Biochemist: The target is a DUF2288 domain-containing protein from Pasteurellaceae, and the binder is a nanobody, numbered sequentially rather than by an antibody scheme.

Target: MQTDKTTNLNQQTAKIHWHELQPHFARGKVLYIDPDLDLLEVAQAMVQDNSRYIAALIAQKRLYAVTETQARQFYQDNQLMWAVVLAPWVLAQPVAETLQ

Starting nanobody: QLQLVESGGGLVQAGGSLRLSCTASGSTNGMGWFRQGPGKEREFVASINWNGDRTYYVDSVKGRFTISRDNAKNTLYLQMNSLKSEDTAVYYCAAIVMYPTEFYLHWGKGTRVTVSS

Predicted complex (target, then binder):
């Protein structure tokens, strides 16, 4: 039996463009993280089942599955994202760069 | 769809105890209790991760409230001891759902707790 009793956080944070995330989004696996939050801190909280912190972020709408509307915009812009894999999820937040 | 059914609320004298229960109709991850007092925003009370080995409490209830879960029964409990008038609120069960293609926080309808002095 192939049972993984321990989930290790793969802390490879990468900058990737949305087009690379699109297949994961199509399977419902991309979670949006408020750009003001530390992506690795959120990932660590999920690994540790910090239910208080995670519930608070969801209730505040700072952590949620990427919506169809958002994905459409990210696709049009080929939005640059910070991302980290926490299987089966990909946690992602837009890189906060604005010129306007 | 996931249903959360709370029970155990009621009127109790200050210093008394109540035990809240919340039965879930399906699989959940972390679960917890929030409360909303008169004229206040909904606030976190306590939570427990899915395997039960980590619990969290807001400071004002530490030592008085105990959260636990029985995954065989899909039931979350909140034992509330040494109740104070400030604990008067509607208590909501909440569940984190992280199943393939589903990720959200689900809420029960709430159960009212009134603590009289």
């Amino acid at each position: 039996m192939q049972t993984d009793k321990t989930t290790n956080l793969n802390q490879q944070t990468a900058k990737i463009h949305w087009h690379e995330l699109q297949p994961h989004f199509a399977r419902g696996k991309v979670l949006y993280i408020d750009p003001d939050l530390d992506l690795l801190e959120v990932a660590q909280a999920m690994v540790q089942d910090n239910s208080r912190y995670i519930a608070a972020l969801i209730a505040q709408k700072r952590l949620y599955a990427v919506t169809e509307t958002q994905a459409r915009q990210f696709y049009q812009d080929n939005q640059l994202m910070w991302a980290v894999v926490l299987a089966p999820w990909v946690l992602a937040q837009p890189v906060a760069e604005t010129l306007q | 769809q996931l249903q959360l059914v709370e029970s155990g609320g009621g009127l109790v004298q200050a210093g008394g105890s109540l035990r809240l229960s919340c039965t879930a109709s399906g699989s959940t991850n972390g679960m917890g209790w929030f409360r909303q007092g008169p004229g206040k925003e909904r606030e976190f009370v306590a939570s427990i991760n899915w395997n039960g080995d980590r619990t969290y409490y807001v400071d004002s209830v530490k030592g008085r409230f105990t959260i636990s879960r029985d995954n065989a029964k899909n039931t979350l409990y909140l034992q509330m001891n040494s109740l104070k008038s400030e604990d008067t609120a509607v208590y909501y069960c909440a569940a984190i759902v992280m199943y393939p293609t589903e990720f959200y926080l689900h809420w029960g309808k709430g159960t009212r707790v009134t603590v009289s002095s």

What is the site like?

Structural biologist: The target offers a hydrophobic patch across helices and strands, including L31, M46, I54, I58, L63 and W89, beside a polar stretch from Q48 to R52. All structures and binding effects here come from computation, not measurement. Each trial is compared with the incumbent, the best design so far.

Biochemist: What does the substitution M98I, in CDR3, do?

Structural biologist: It comes out far behind in the prediction. Methionine grazes target M46 and W89, whereas the isoleucine variant cannot be placed reliably. Branching near the backbone may fit poorly here.

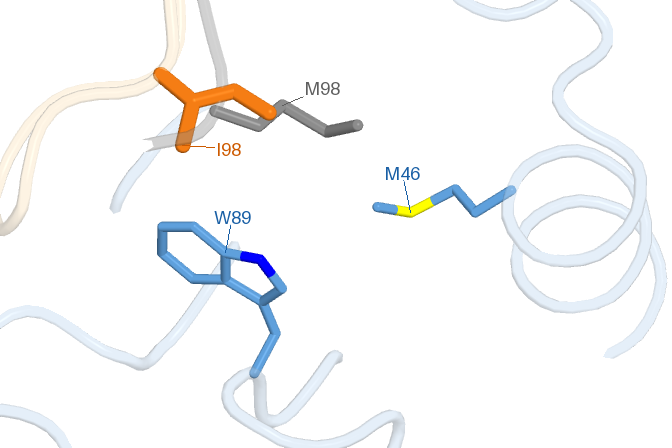
M98I near target M46 and W89, with the old side chain gray, the new one orange and target residues blue. The close-ups each come from a single predicted structure, whose polar contacts are dashed; the text counts only contacts that most of the models share.

Biochemist: And I96N, in the same loop?

Structural biologist: It is predicted to diminish binding greatly. Isoleucine rests against target S51, I54, A55 and I58, and asparagine yields no dependable complex. A polar amide probably suits that largely nonpolar helix face badly.

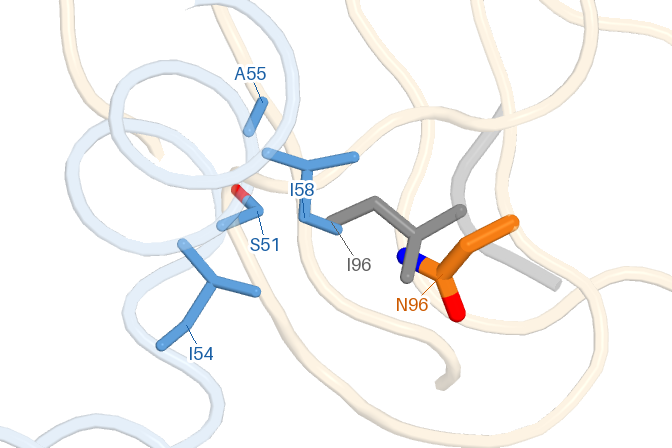
I96N, overlaid on the earlier pose, with target S51, I54, A55 and I58.

Biochemist: What about I48V+L105Y?

Structural biologist: The pair falls far behind in the prediction. Binder I48 brushes target S51, while binder L105 lies against target A55, I58 and A59. The variant's placement is uncertain. Tyrosine may crowd the helix, but neither substitution is tested alone.

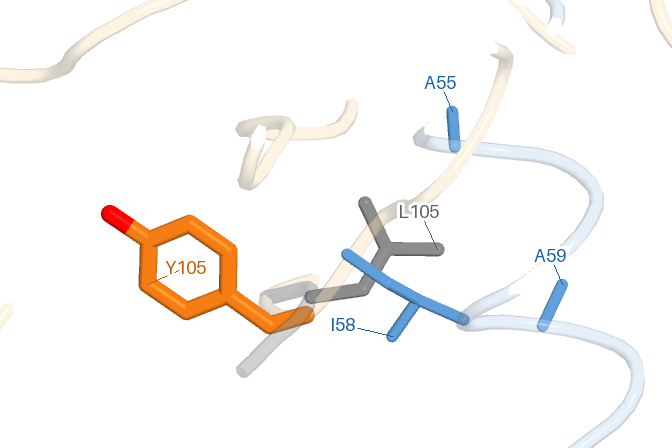
L105Y, overlaid on the earlier pose, with target A55, I58 and A59.

Biochemist: How does Y99N fare?

Structural biologist: It comes out about level in the prediction, so the incumbent stays. Both residues only skim target W89, suggesting that the tyrosine ring contributes little.

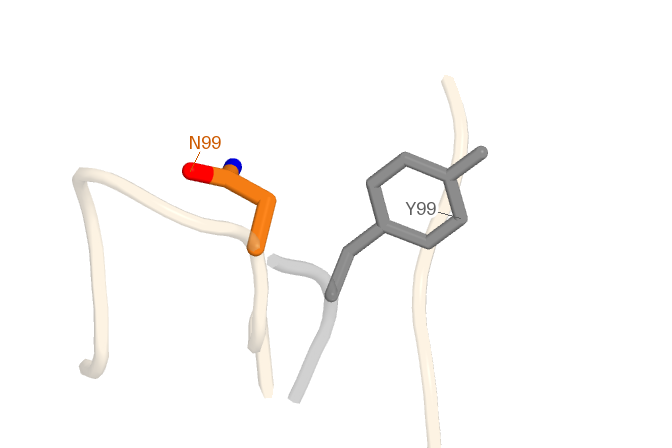
Y99N, with no target residue near enough to draw.

Biochemist: And Y104V, further along CDR3?

Structural biologist: The prediction puts it far behind. Tyrosine only grazes target I58, yet valine leaves no convincing binding mode. That slight contact doesn't explain the loss.

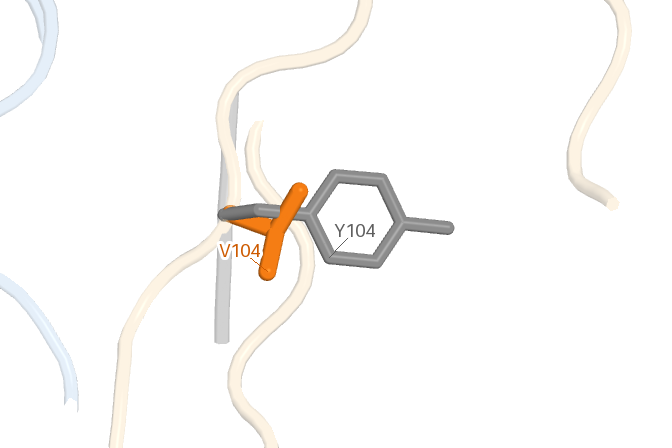
Y104V, overlaid on the earlier pose, with no target residue near enough to draw.

Biochemist: What does Y99I do?

Structural biologist: Predicted binding is essentially unchanged, and the incumbent stands. Isoleucine also skims target W89. Binder T101 gains a backbone-to-backbone hydrogen bond with target G28, while binder L105 loses its packing against target A59; these may offset each other.

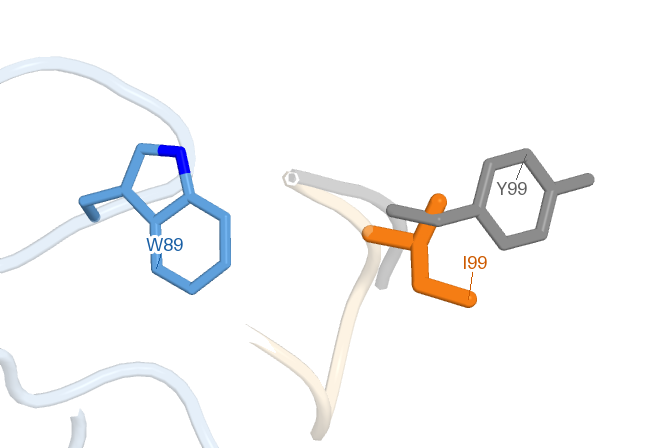
Y99I beside target W89.

Biochemist: What about N49K, in CDR2?

Structural biologist: It is predicted to diminish binding sharply. Asparagine sits against target D49, and lysine gives no reliable complex despite its complementary charge. Fit may matter more than charge here.

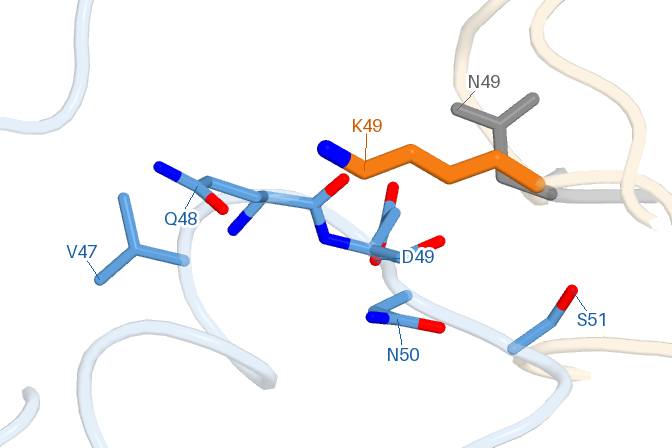
N49K, overlaid on the earlier pose, with target V47 through S51.

Biochemist: And next door, W50R?

Structural biologist: It comes out far ahead in the prediction and becomes the incumbent. Tryptophan hardly reaches target D49, whereas the arginine hydrogen-bonds to it through the binder's backbone. Positive charge near that aspartate may also help, though no salt bridge is evident.

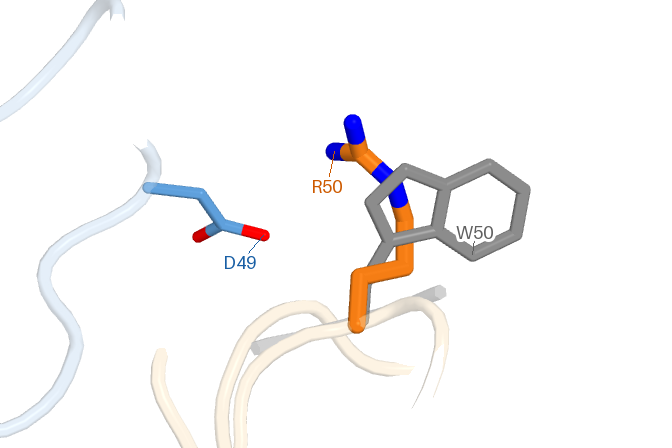
W50R beside target D49.

Biochemist: With W50R in place, how does N49M do?

Structural biologist: It lands far behind in the prediction. Asparagine's packing against target D49 gives way to an uncertain pose. Methionine, like lysine, is longer and lacks the amide, and either difference could matter.

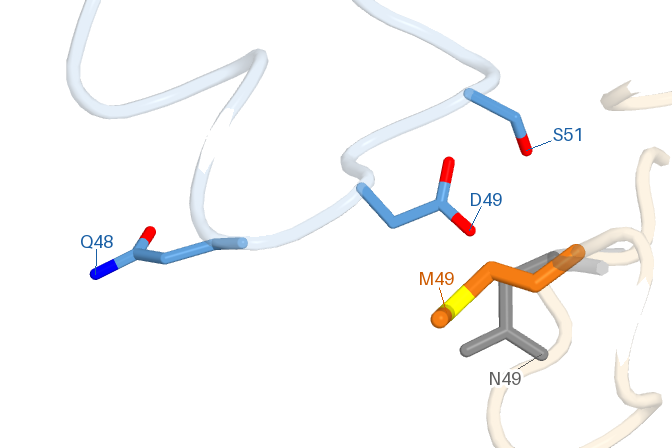
N49M with target Q48, D49 and S51.

Biochemist: What about F103Y, in CDR3?

Structural biologist: That is predicted to diminish binding greatly. Phenylalanine nestles among target L31, M46, I58, L63 and W89, but tyrosine finds no trustworthy fit. Burying a hydroxyl in this hydrophobic pocket is probably costly.

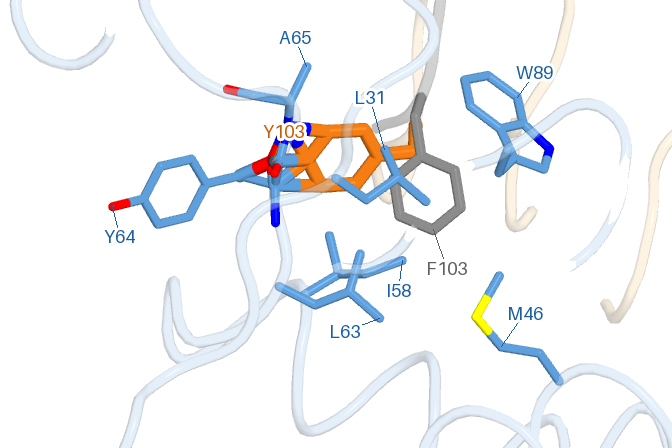
F103Y among target L31, M46, I58, L63, Y64, A65 and W89.

Biochemist: And G30D+N49R?

Structural biologist: Together they come out far behind in the prediction. Binder G30, in CDR1, brushes target S51, and binder N49 meets target D49; the variant has no dependable placement. Arginine could be another oversized replacement, but the new aspartate may share the blame.

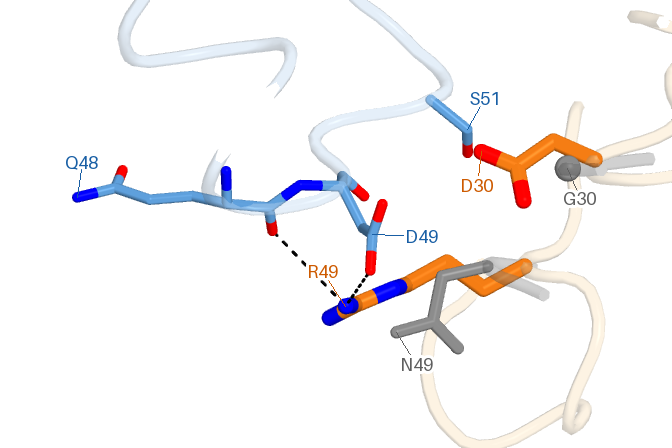
G30D+N49R with target Q48, D49 and S51.

Biochemist: How about M98K+Y104G?

Structural biologist: This trial is predicted to diminish binding substantially. Binder position 98 keeps faint contact with target M46 and W89 but loses target I54, while position 104 still grazes target I58. A charge beside hydrophobic residues is a plausible cost, though the two effects aren't separated.

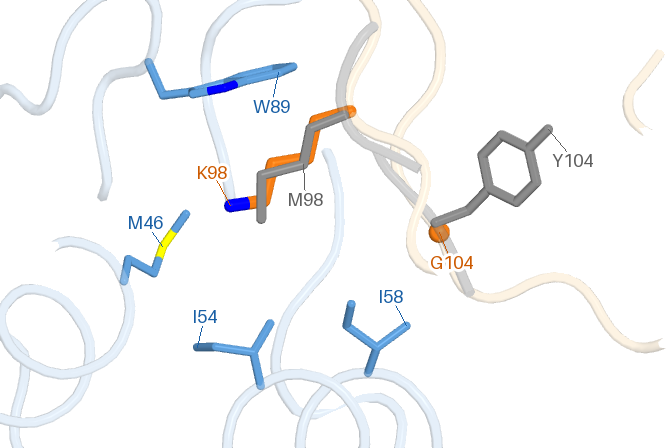
M98K+Y104G with target M46, I54, I58 and W89.

Biochemist: What does R54K do in CDR2?

Structural biologist: It is predicted to boost binding, and joins W50R in the incumbent. Arginine scarcely meets target Q48, whereas lysine hydrogen-bonds to that residue's backbone. Its amine may be better placed to reach the carbonyl, apparently outweighing binder L105's lost packing against target A55.

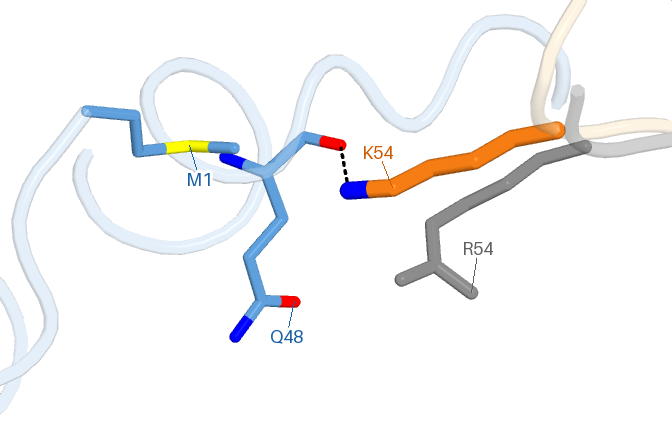
R54K with target M1 and Q48.

Biochemist: And N49H?

Structural biologist: It comes out far behind in the prediction. Asparagine lies against target D49, while histidine leaves the complex poorly defined. Polarity alone seems insufficient, perhaps because the ring is too bulky.

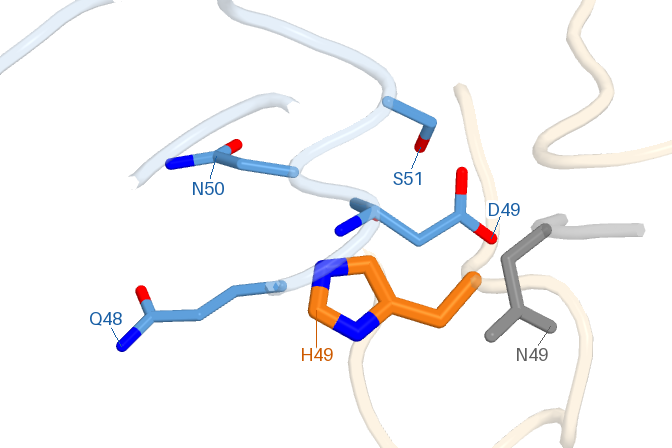
N49H with target Q48, D49, N50 and S51.

Biochemist: What about L105I, in CDR3?

Structural biologist: The prediction places it far behind. Isoleucine keeps leucine's contacts with target I58 and A59 and adds target A55, while binder M98 settles against target W89. However, binder P100 loses its backbone hydrogen bond to target K29. The loop may shift unfavorably, but the contacts don't explain so large a drop.

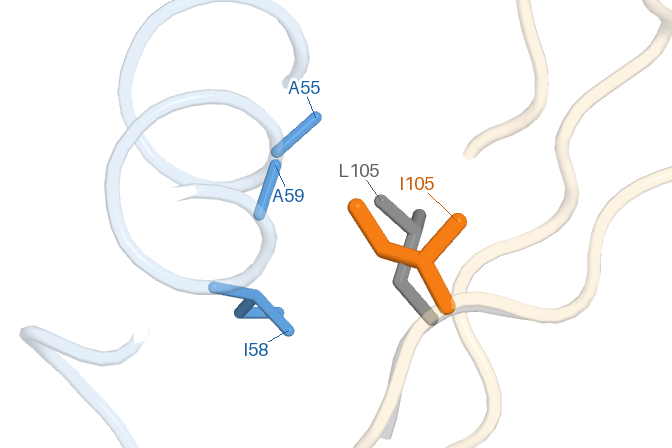
L105I with target A55, I58 and A59.

Biochemist: How does M98F fare?

Structural biologist: It is predicted to diminish binding greatly. Methionine lightly touches target M46, I54 and W89, whereas phenylalanine presses against W89 alone. Taken with isoleucine and lysine, this suggests a need for both flexibility and nonpolar character.

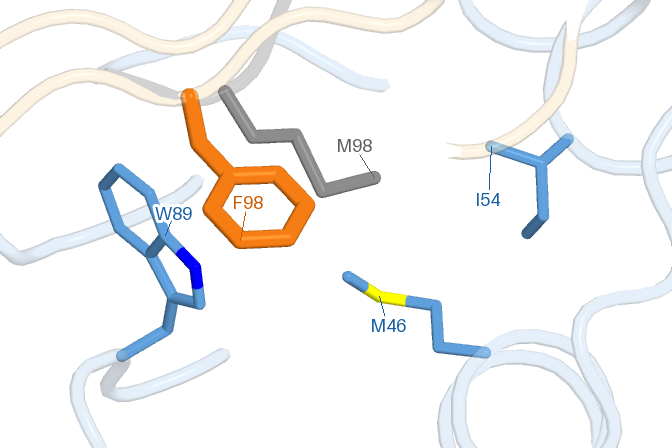
M98F with target M46, I54 and W89.

Biochemist: And P100Y+Y104G?

Structural biologist: The pair comes out ahead in the prediction, and both enter the incumbent. Binder position 100 retains its backbone hydrogen bond to target K29, position 104 still skims target I58, and binder F103 gains packing against target Y64. Removing proline and adding glycine might let the loop settle better, but neither can be credited alone.

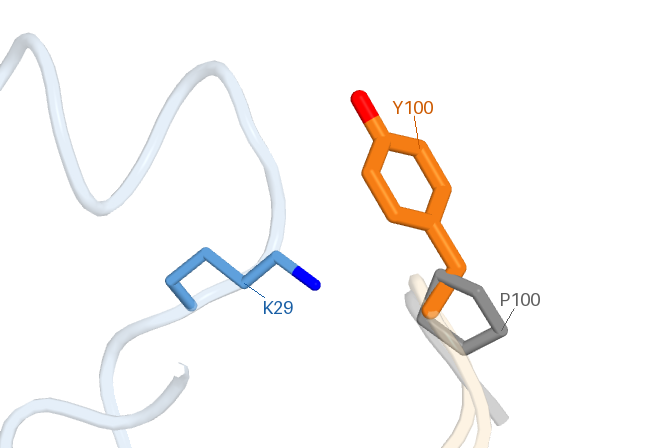
P100Y beside target K29.

Biochemist: What does I96W do?

Structural biologist: It falls far behind in the prediction. Isoleucine fits against target S51, I54 and A55, while the tryptophan variant cannot be positioned with confidence. Alongside I96N, this suggests that size matters as well as hydrophobicity.

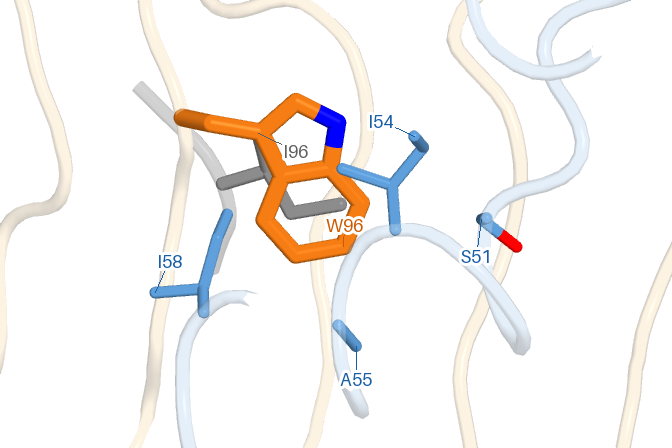
I96W with target S51, I54, A55 and I58.

Biochemist: And K54N, in CDR2?

Structural biologist: It is predicted to diminish binding sharply. Lysine's hydrogen bond to the target Q48 backbone disappears, and asparagine, probably too short, makes no lasting contact. Binder S47 also loses its packing against target S51 and its hydrogen bonds to that serine and the target R52 backbone.

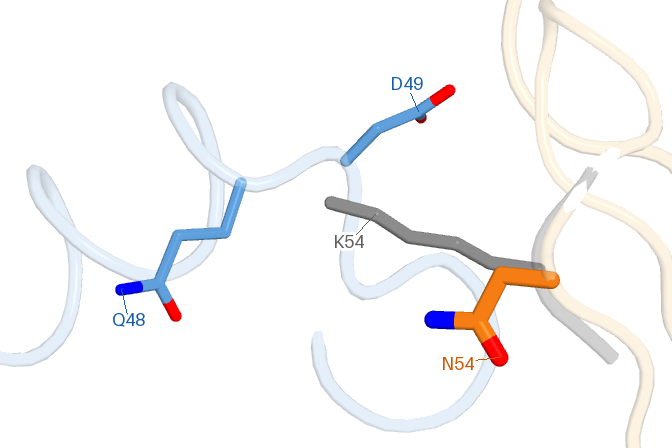
K54N with target Q48 and D49.

Biochemist: Which design is best overall?

Structural biologist: The one carrying W50R+R54K+P100Y+Y104G. It comes out far ahead of the start in the prediction, with a confidently modelled interface.

Its sequence: QLQLVESGGGLVQAGGSLRLSCTASGSTNGMGWFRQGPGKEREFVASINRNGDKTYYVDSVKGRFTISRDNAKNTLYLQMNSLKSEDTAVYYCAAIVMYYTEFGLHWGKGTRVTVSS

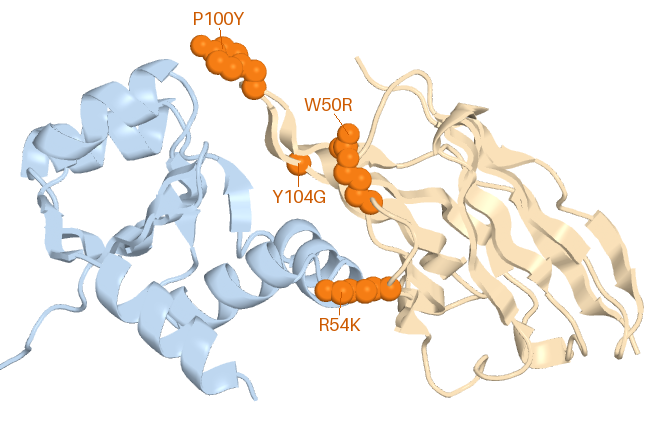
The final complex, with the target pale blue, the binder pale orange and side chains that differ from the start as orange spheres.

Biochemist: So what does this target want from a binder?

Structural biologist: Over the hydrophobic patch, the predictions favor closely fitted nonpolar binder residues: phenylalanine at 103 in the pocket, isoleucine at 96 and leucine at 105 along the helix, and flexible methionine at 98. Binder Y100 and G104 are favored as a pair, with the backbone at 100 bonding to target K29, while position 99 tolerates varied side chains.

Along the polar stretch, they favor compact asparagine at binder position 49 and arginine at 50, both meeting target D49, and lysine at 54 reaching the target Q48 backbone. Binder F44, S47, I48, Y56 and Y57 complete the modelled interface around target N50, S51 and R52.

The predictions argue against larger residues at binder position 49, a short one at 54, polarity or great bulk at 96, and branching, charge or a ring at 98. They also disfavor a hydroxyl at 103, valine at 104 and even the seemingly conservative isoleucine at 105.